# Shaping a minibinder against an HPr phosphocarrier protein

An arginine stands out on the target surface, with residues from two binder helices gathered around it. Its long side chain offers both a stalk to pack against and a positive charge to pair with. The target is an HPr family phosphocarrier protein from Eubacteriales, and the binder has 74 residues. Every structure and binding outcome here comes from computation, not measurement.

Target sequence: MIVKPITFPNHQPLNRTLAAQVVQTASRFDARVMIRRHQKVVNAKSMLGLLSLDADEQNEMFLVCDGADEEAASAAVLPFFEA

Starting binder: GEEEEKREVINLLKRDLEEFPNLSKEEAKRIFRFLRRNLGVDKDLEYYFVKEFYRKPRGKGHFYRVLKKIIERL

The predicted pose of the binder on its target:
């Protein structure tokens, strides 16, 4: 399991281009690709899941990848988010 | 281009709707803001969302059904 701290780019909600890129990129991997914020976990392979996230939330946010290709998944998805 | 990208996003939203039968009011608000800003929403759909947003929710599935109707018409 890989866990990396992330933020929304420029602390702004994801636009349609970025949201689609995250979903499409995450979907290439067998690993679970999730975004965790305190008590909430959303599937990064889900467009609706991503759009449910609050860009103004102050709690730390984490990219979580868990599966056989978790390292490749993390390396591919992490660049869409600020560390 | 732009229209193809919008259609792809709409298709992903349609695919993922079943995952969220119990959308919260705040989640629905965020999702609708995305639709309006990124995909375009006509005046009838905006009026419908605003009306449903301020009424008493009709159970846990209320906002799922509201957004489903909107997304299906995009």
């Amino acid at each position: 399991m890989i866990v990396k701290p992330i933020t929304f780019p420029n602390h702004q909600p994801l636009n349609r281009t970025l949201a689609a890129q995250v979903v499409q990129t995450a979907s290439r991997f067998d690993a679970r690709v999730m975004i965790r914020r305190h008590q909430k976990v959303v599937n990064a392979k889900s467009m609706l899941g991503l759009l449910s996230l609050d860009a103004d939330e102050q709690n730390e946010m984490f990219l979580v990848c868990d599966g056989a290709d978790e390292e490749a998944a993390s390396a591919a998805v992490l660049p869409f988010f600020e560390a | 281009g732009e229209e193809e990208e919008k259609r792809e996003v709409i298709n992903l939203l349609k695919r993922d709707l079943e995952e969220f039968p119990n959308l919260s009011k705040e989640e629905a608000k965020r999702i609708f803001r995305f639709l309006r800003r990124n995909l375009g929403v006509d005046k009838d759909l905006e009026y419908y969302f605003v009306k449903e947003f301020y009424r008493k929710p009709r159970g846990k599935g209320h906002f799922y059904r509201v957004l489903k109707k909107i997304i299906e018409r995009l």

The arginine is target R16, and it forms salt bridges with binder E2 and E5. Nearby, target M47, L48 and L51 make a hydrophobic patch, while target K40 and D54 provide further charges. Mutations always refer to the binder. Each mutant is built on, and compared with, the best design so far, called the template.

## 1. E19H+E27M+I31D

Think of E19H+E27M+I31D as a large downgrade to predicted binding. The mutant has no reliable docked pose, so we reason from the template. In helix 2, E27 pairs with target K40 and I31 rests on target L48 and L51; E19, in helix 1, only grazes target S46. Losing a salt bridge and placing a charge against leucines are both plausible costs, but we cannot separate them.

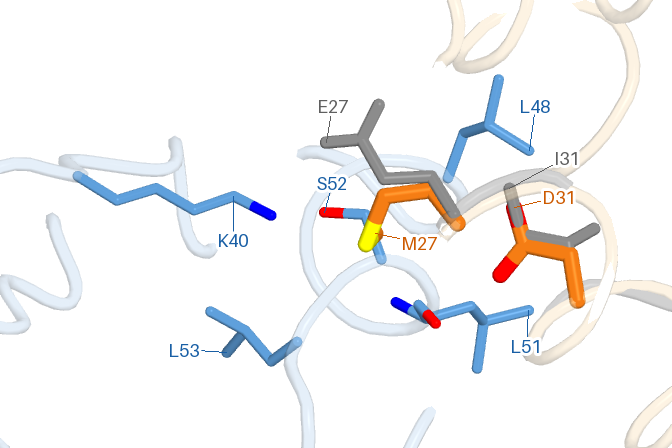
Binder I31D and E27M, overlaid on the template's pose near target K40, L48, L51 and S52, with old side chains gray, new ones orange and target residues blue. Throughout, dashed lines are the polar contacts of just the one model drawn; the text goes by what most predictions agree on, which may be fewer bonds.

## 2. L13P+F20M

L13P+F20M appears to impair predicted binding severely, leaving no trustworthy pose. Binder L13 lies against target M47 and L48, and loop residue F20 against target L48 and G49. Proline lacks the backbone NH that a helix needs, so distortion of helix 1 is a reasonable suspicion, although F20M may contribute.

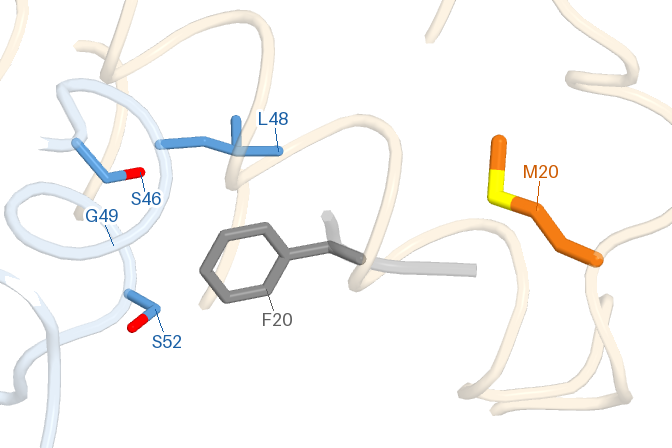
Binder F20M, overlaid on the template's pose beside target S46, L48, G49 and S52.

## 3. E19I+L39D

The binder receives E19I+L39D, and the computed outcome is a steep decline. No convincing complex emerges. Binder E19 only brushes target S46, and L39 only brushes target R16, so lost contacts explain little. An aspartate replacing leucine in helix 2 may disturb the binder's own fold.

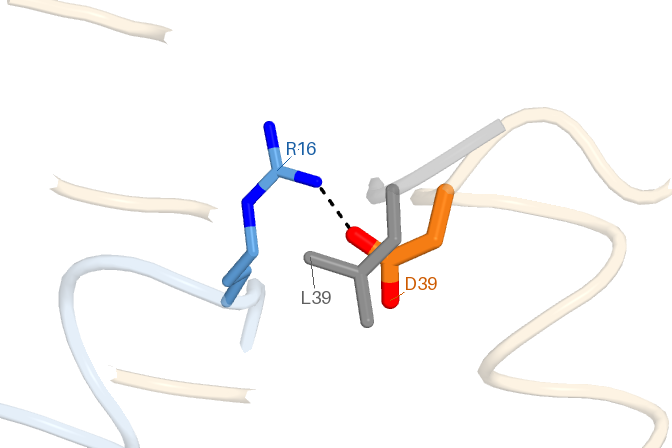
Binder L39D near target R16.

## 4. D42S

Set against the template, D42S is predicted to bind about equally well. Neither aspartate nor serine at this loop position keeps a steady hold on the target. Binder F20 picks up a contact with target S46, to no evident advantage, and the template stays.

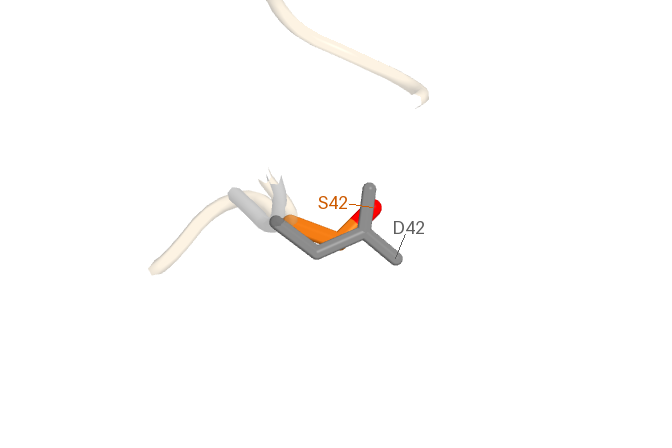
Binder D42S, with no target residue close enough to draw.

## 5. V9Y

Of the template and V9Y, the better predicted binder is the template, by a wide margin. Binder V9, in helix 1, fits against target R16 and M47. Tyrosine yields no dependable pose, which suggests that the space suits a small hydrophobic side chain and cannot take a large ring.

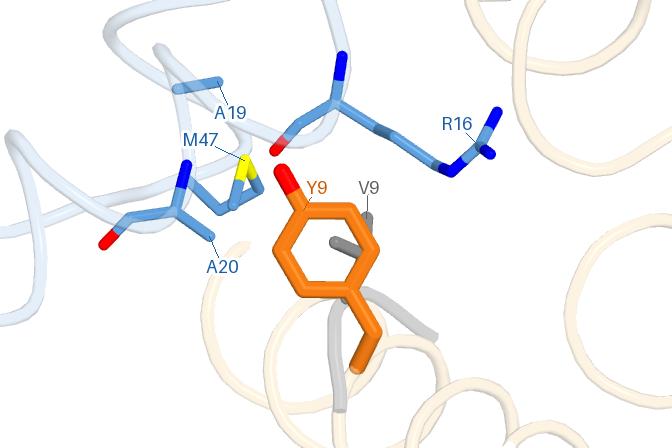
Binder V9Y, overlaid on the template's pose among target R16, A19, A20 and M47.

## 6. E27D

Predicted binding for E27D is likely better than the template's. Aspartate keeps the salt bridge to target K40 and the packing on target S52, with one methylene fewer. Binder L12 gains contacts with target A20 and Q24, and I31 with target S52, while E5 stops packing on target T17. The shorter acid may let the helices settle more snugly. This mutant becomes the template.

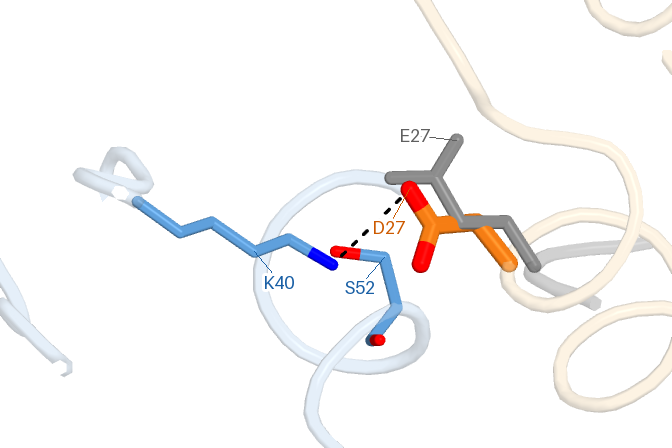
Binder E27D beside target K40 and S52.

## 7. L13Q+E19D

Treat L13Q+E19D as a major downgrade to modelled binding. The mutant cannot be placed with confidence. It puts a polar amide where leucine meets target M47 and L48, and shortens an acid that scarcely reaches target S46. Either mutation could be responsible.

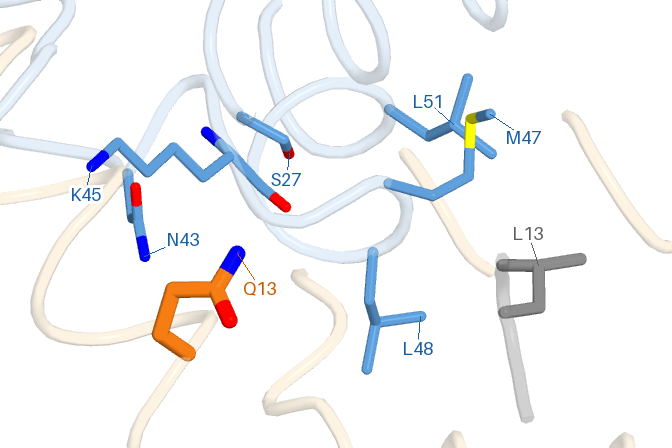
Binder L13Q, overlaid on the template's pose near target K45, M47, L48 and L51.

## 8. E5N+L13Q

E5N+L13Q appears to weaken predicted binding greatly, again without a reliable pose. Binder E5, in helix 1, forms a salt bridge with target R16 and a hydrogen bond with target T17. Neutral asparagine cannot supply that charge, but with position 13 also altered, the cause remains open.

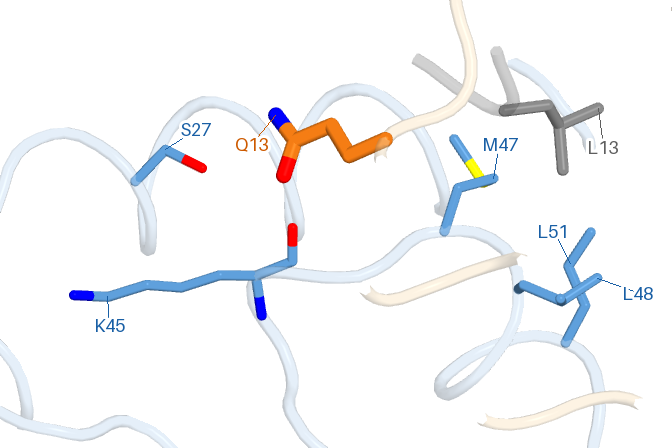
Binder L13Q, overlaid on the template's pose facing target M47, L48 and L51.

## 9. L35Q

Next comes L35Q, and the predicted outcome is a sharp decline. Binder L35, in helix 2, has no steady contact with the target, yet the mutant has no credible docked arrangement. Interface contacts do not explain this; an effect on the binder's internal packing is possible.

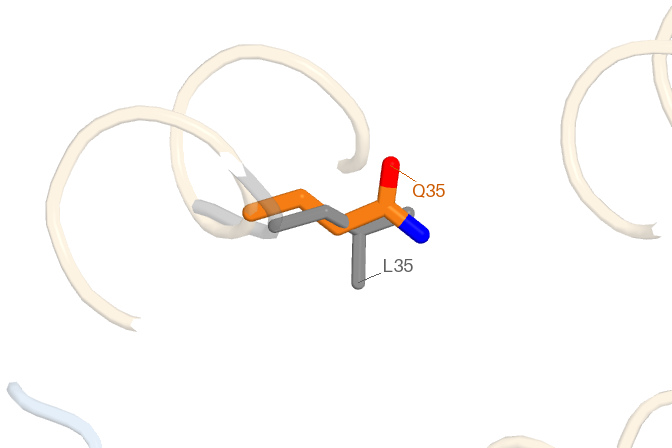
Binder L35Q, with no target residue within drawing range.

## 10. E5N+L13Q+N38E

Compared with the template, E5N+L13Q+N38E is predicted to bind far worse. Binder N38, in helix 2, packs against target R16 and shares backbone-mediated hydrogen bonds with it. Glutamate could add a complementary charge, but there is no dependable pose to inspect. Since E5N+L13Q already fares badly, we learn little about N38E itself.

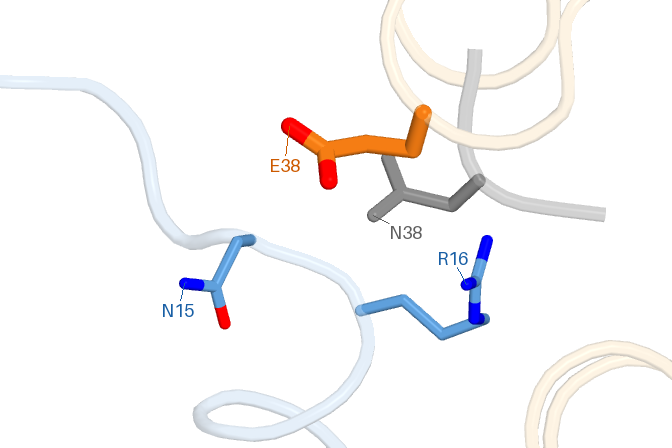
Binder N38E beside target N15 and R16.

## 11. K6A+E8I+L13I

Between the template and K6A+E8I+L13I, the prediction favors the template. Binder I13 still packs on target M47 and L48. However, A6 hardly reaches target R16, where lysine packed, and I8 cannot make glutamate's hydrogen bond to target Q24. Binder E2 also trades its salt bridge to target R16 for a backbone hydrogen bond. These losses along helix 1 may outweigh new packing by binder E5 and D16.

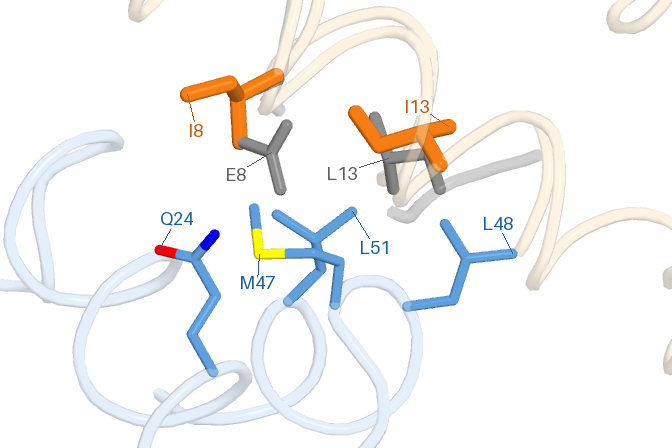
Binder L13I and E8I with target Q24, M47, L48 and L51.

## 12. L13Q

Modelled binding for L13Q is likely far worse than the template's, and no reliable pose is found. This isolates the mutation: in this template, exchanging the leucine that meets target M47 and L48 for glutamine is enough to cause the drop. Perhaps the amide is poorly accommodated with these particular neighbors.

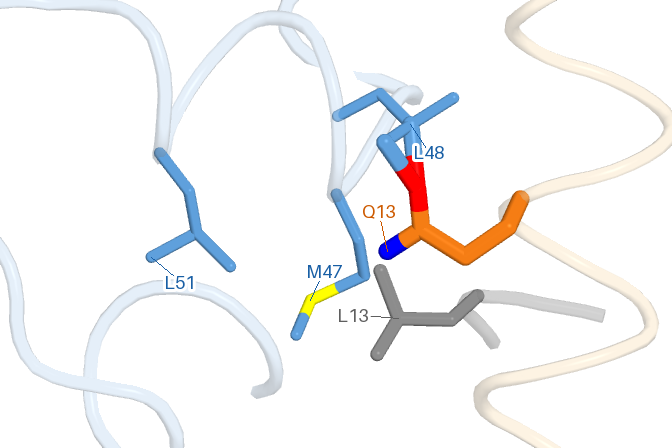
Binder L13Q facing target M47, L48 and L51.

## 13. E2Y

Regard E2Y as a large downgrade to expected binding. Near the start of helix 1, binder E2 makes a salt bridge with target R16. Tyrosine removes the charge and adds bulk, and the complex can no longer be modelled confidently. We infer that an acid suits this position.

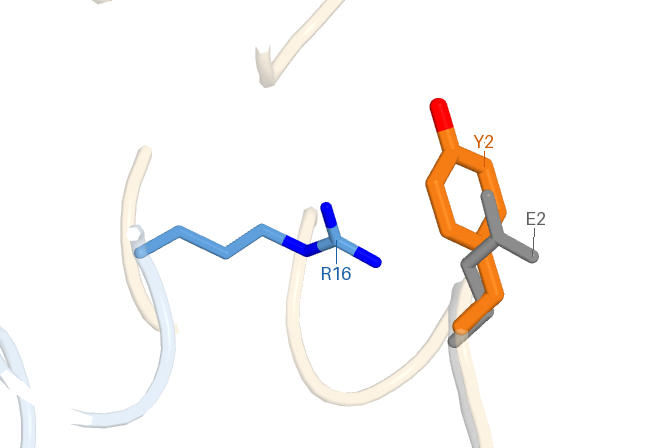
Binder E2Y beside target R16.

## 14. E5G+R15D+D16W

E5G+R15D+D16W appears to damage predicted binding heavily, with no convincing pose. Glycine gives up binder E5's bonds to target R16 and T17. Aspartate cannot donate binder R15's hydrogen bond to the backbone of target K45. Tryptophan adds bulk where binder D16 skims target K45, S46 and M47. Any of these helix 1 mutations could matter.

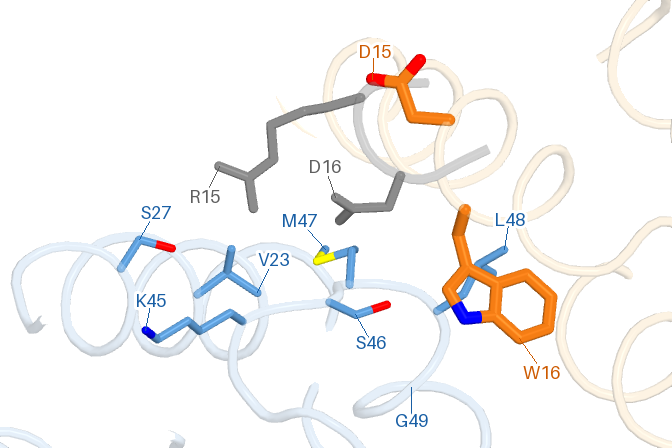
Binder D16W and R15D near target K45, S46, M47 and L48.

## 15. R15M+E19K+D27K

The binder now takes R15M+E19K+D27K, and computed binding falls steeply. No trustworthy complex results. Lysine at binder position 27 would face target K40, turning attraction into repulsion. Methionine also forfeits binder R15's bond to the target K45 backbone, and E19K reverses a peripheral charge, so the blame cannot be assigned.

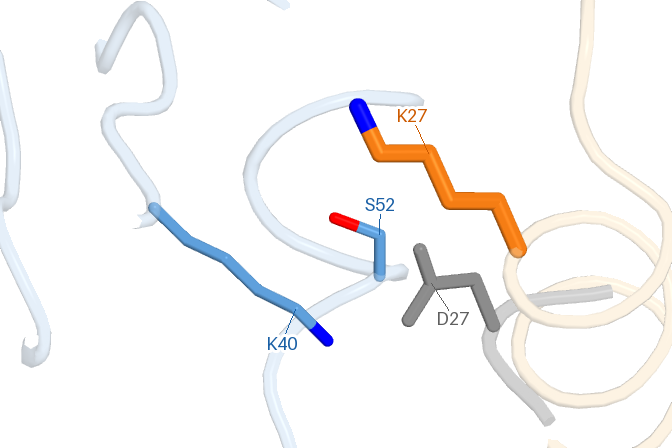
Binder D27K beside target K40 and S52.

## 16. R15E+D27G+R30H

Weighed against the template, R15E+D27G+R30H is predicted to bind worse. Binder E15 loses the link to the target K45 backbone, and G27 loses the salt bridge to target K40. In helix 2, H30 avoids arginine's closeness to positive target R37 and K40, but its salt bridge with target D54 becomes a hydrogen bond. New hydrogen bonds from binder D16 to target S46 and L48 apparently do not compensate.

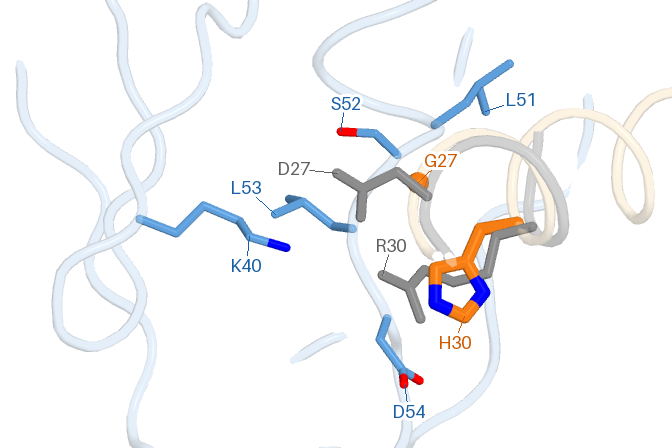
Binder R30H and D27G with target K40, S52, L53 and D54.

## 17. D16E

Of the template and D16E, the template is by far the better predicted binder. Binder D16 makes only glancing contact with target K45, S46 and M47, yet glutamate leaves no dependable pose. The charge is unchanged, so the extra length may crowd this stretch of the target, though the contacts do not establish that.

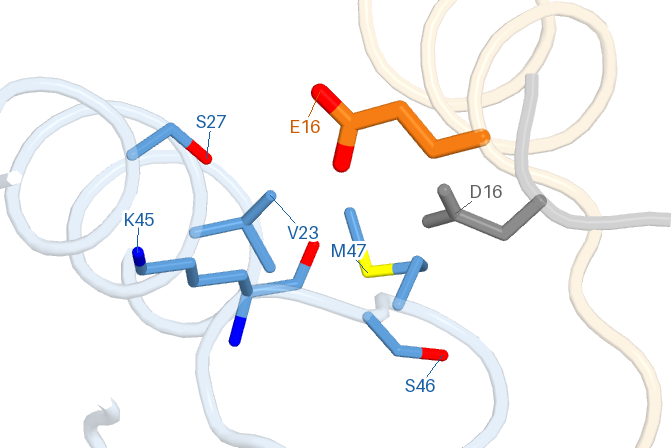
Binder D16E near target K45, S46 and M47.

## 18. F20I+L35Q+N38E

Predicted binding for F20I+L35Q+N38E is likely better than the template's. Binder E38 keeps asparagine's hydrogen bonds to target R16, adds a salt bridge to it, and packs on target N15. Binder R37 gains a hydrogen bond to the backbone of target L14. Binder positions 20 and 35 make no steady target contact before or after.

The new charge pair is an attractive explanation, but no mutant isolates it. Notice that L35Q, harmful alone, is accepted in this company. All three mutations pass into the template.

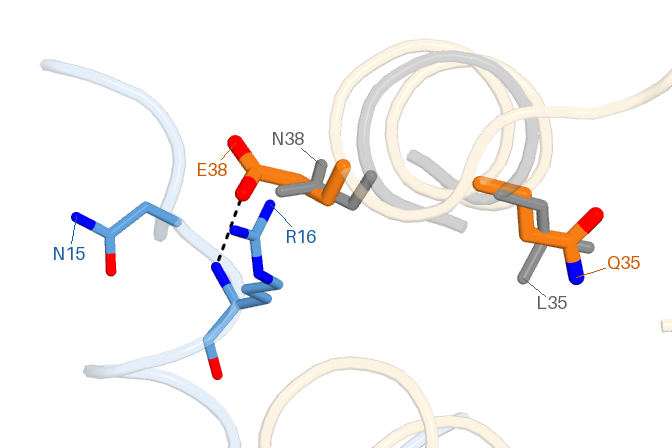
Binder N38E and L35Q, with target N15 and R16.

## 19. L13Q+K51R

Think of L13Q+K51R as an upgrade to predicted binding. Binder Q13 packs on target M47 and L48, as leucine did, and also reaches target L51. Binder position 51, in helix 3, has no steady target contact with either side chain. Binder R30 exchanges its hydrogen bond to the target S52 backbone for packing on that residue.

L13Q alone was very damaging in the earlier template. The three intervening mutations, or K51R, may make a setting that suits glutamine, but the contacts do not show how. Both mutations are kept.

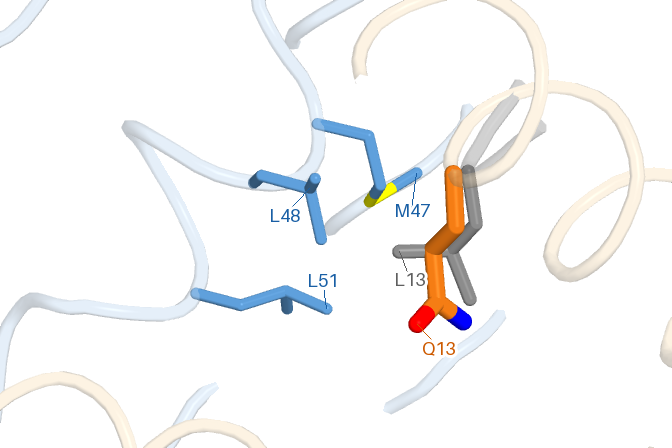
Binder L13Q against target M47, L48 and L51.

## What this target wants from a binder

The best design overall carries L13Q+F20I+E27D+L35Q+N38E+K51R. It is predicted to bind far better than the starting binder, with a confidently modelled interface.

Final binder: GEEEEKREVINLQKRDLEEIPNLSKEDAKRIFRFQRRELGVDKDLEYYFVREFYRKPRGKGHFYRVLKKIIERL

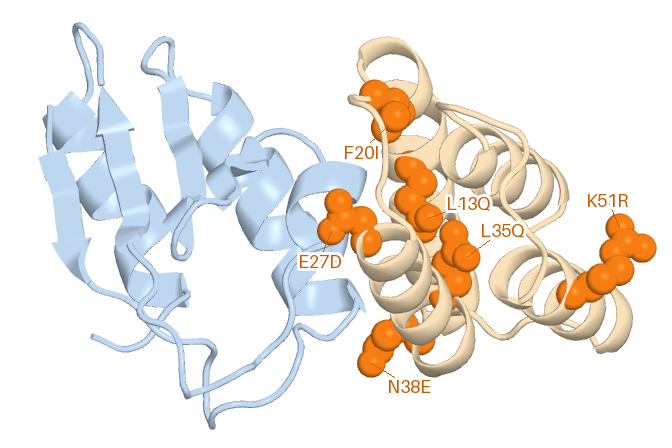
The final complex, with the target pale blue, the binder pale orange and the side chains that differ from the start shown as orange spheres.

The predictions favor acids around target R16, supplied by binder E2, E5 and E38, with K6 and F34 packing alongside. They also favor a short acid at binder position 27, opposite target K40. Binder R30 pairs with target D54, while E8 and R15 hydrogen-bond to target Q24 and the target K45 backbone, although these three are tested only in combinations.

Over target M47, L48 and L51, the favored surface is mostly hydrophobic: binder V9, L12, L17, I20, I31, F34 and I71. Binder position 13 packs here as leucine, isoleucine or, in the right setting, glutamine. Binder position 16 does better with aspartate than with glutamate.

The predictions argue against tyrosine at binder positions 2 and 9 and, less directly, against proline at 13, lysine at 27 and aspartate at 31 or 39. Glutamine at binder positions 13 and 35 is disfavored alone but present in the best design, so judge each together with its surrounding sequence.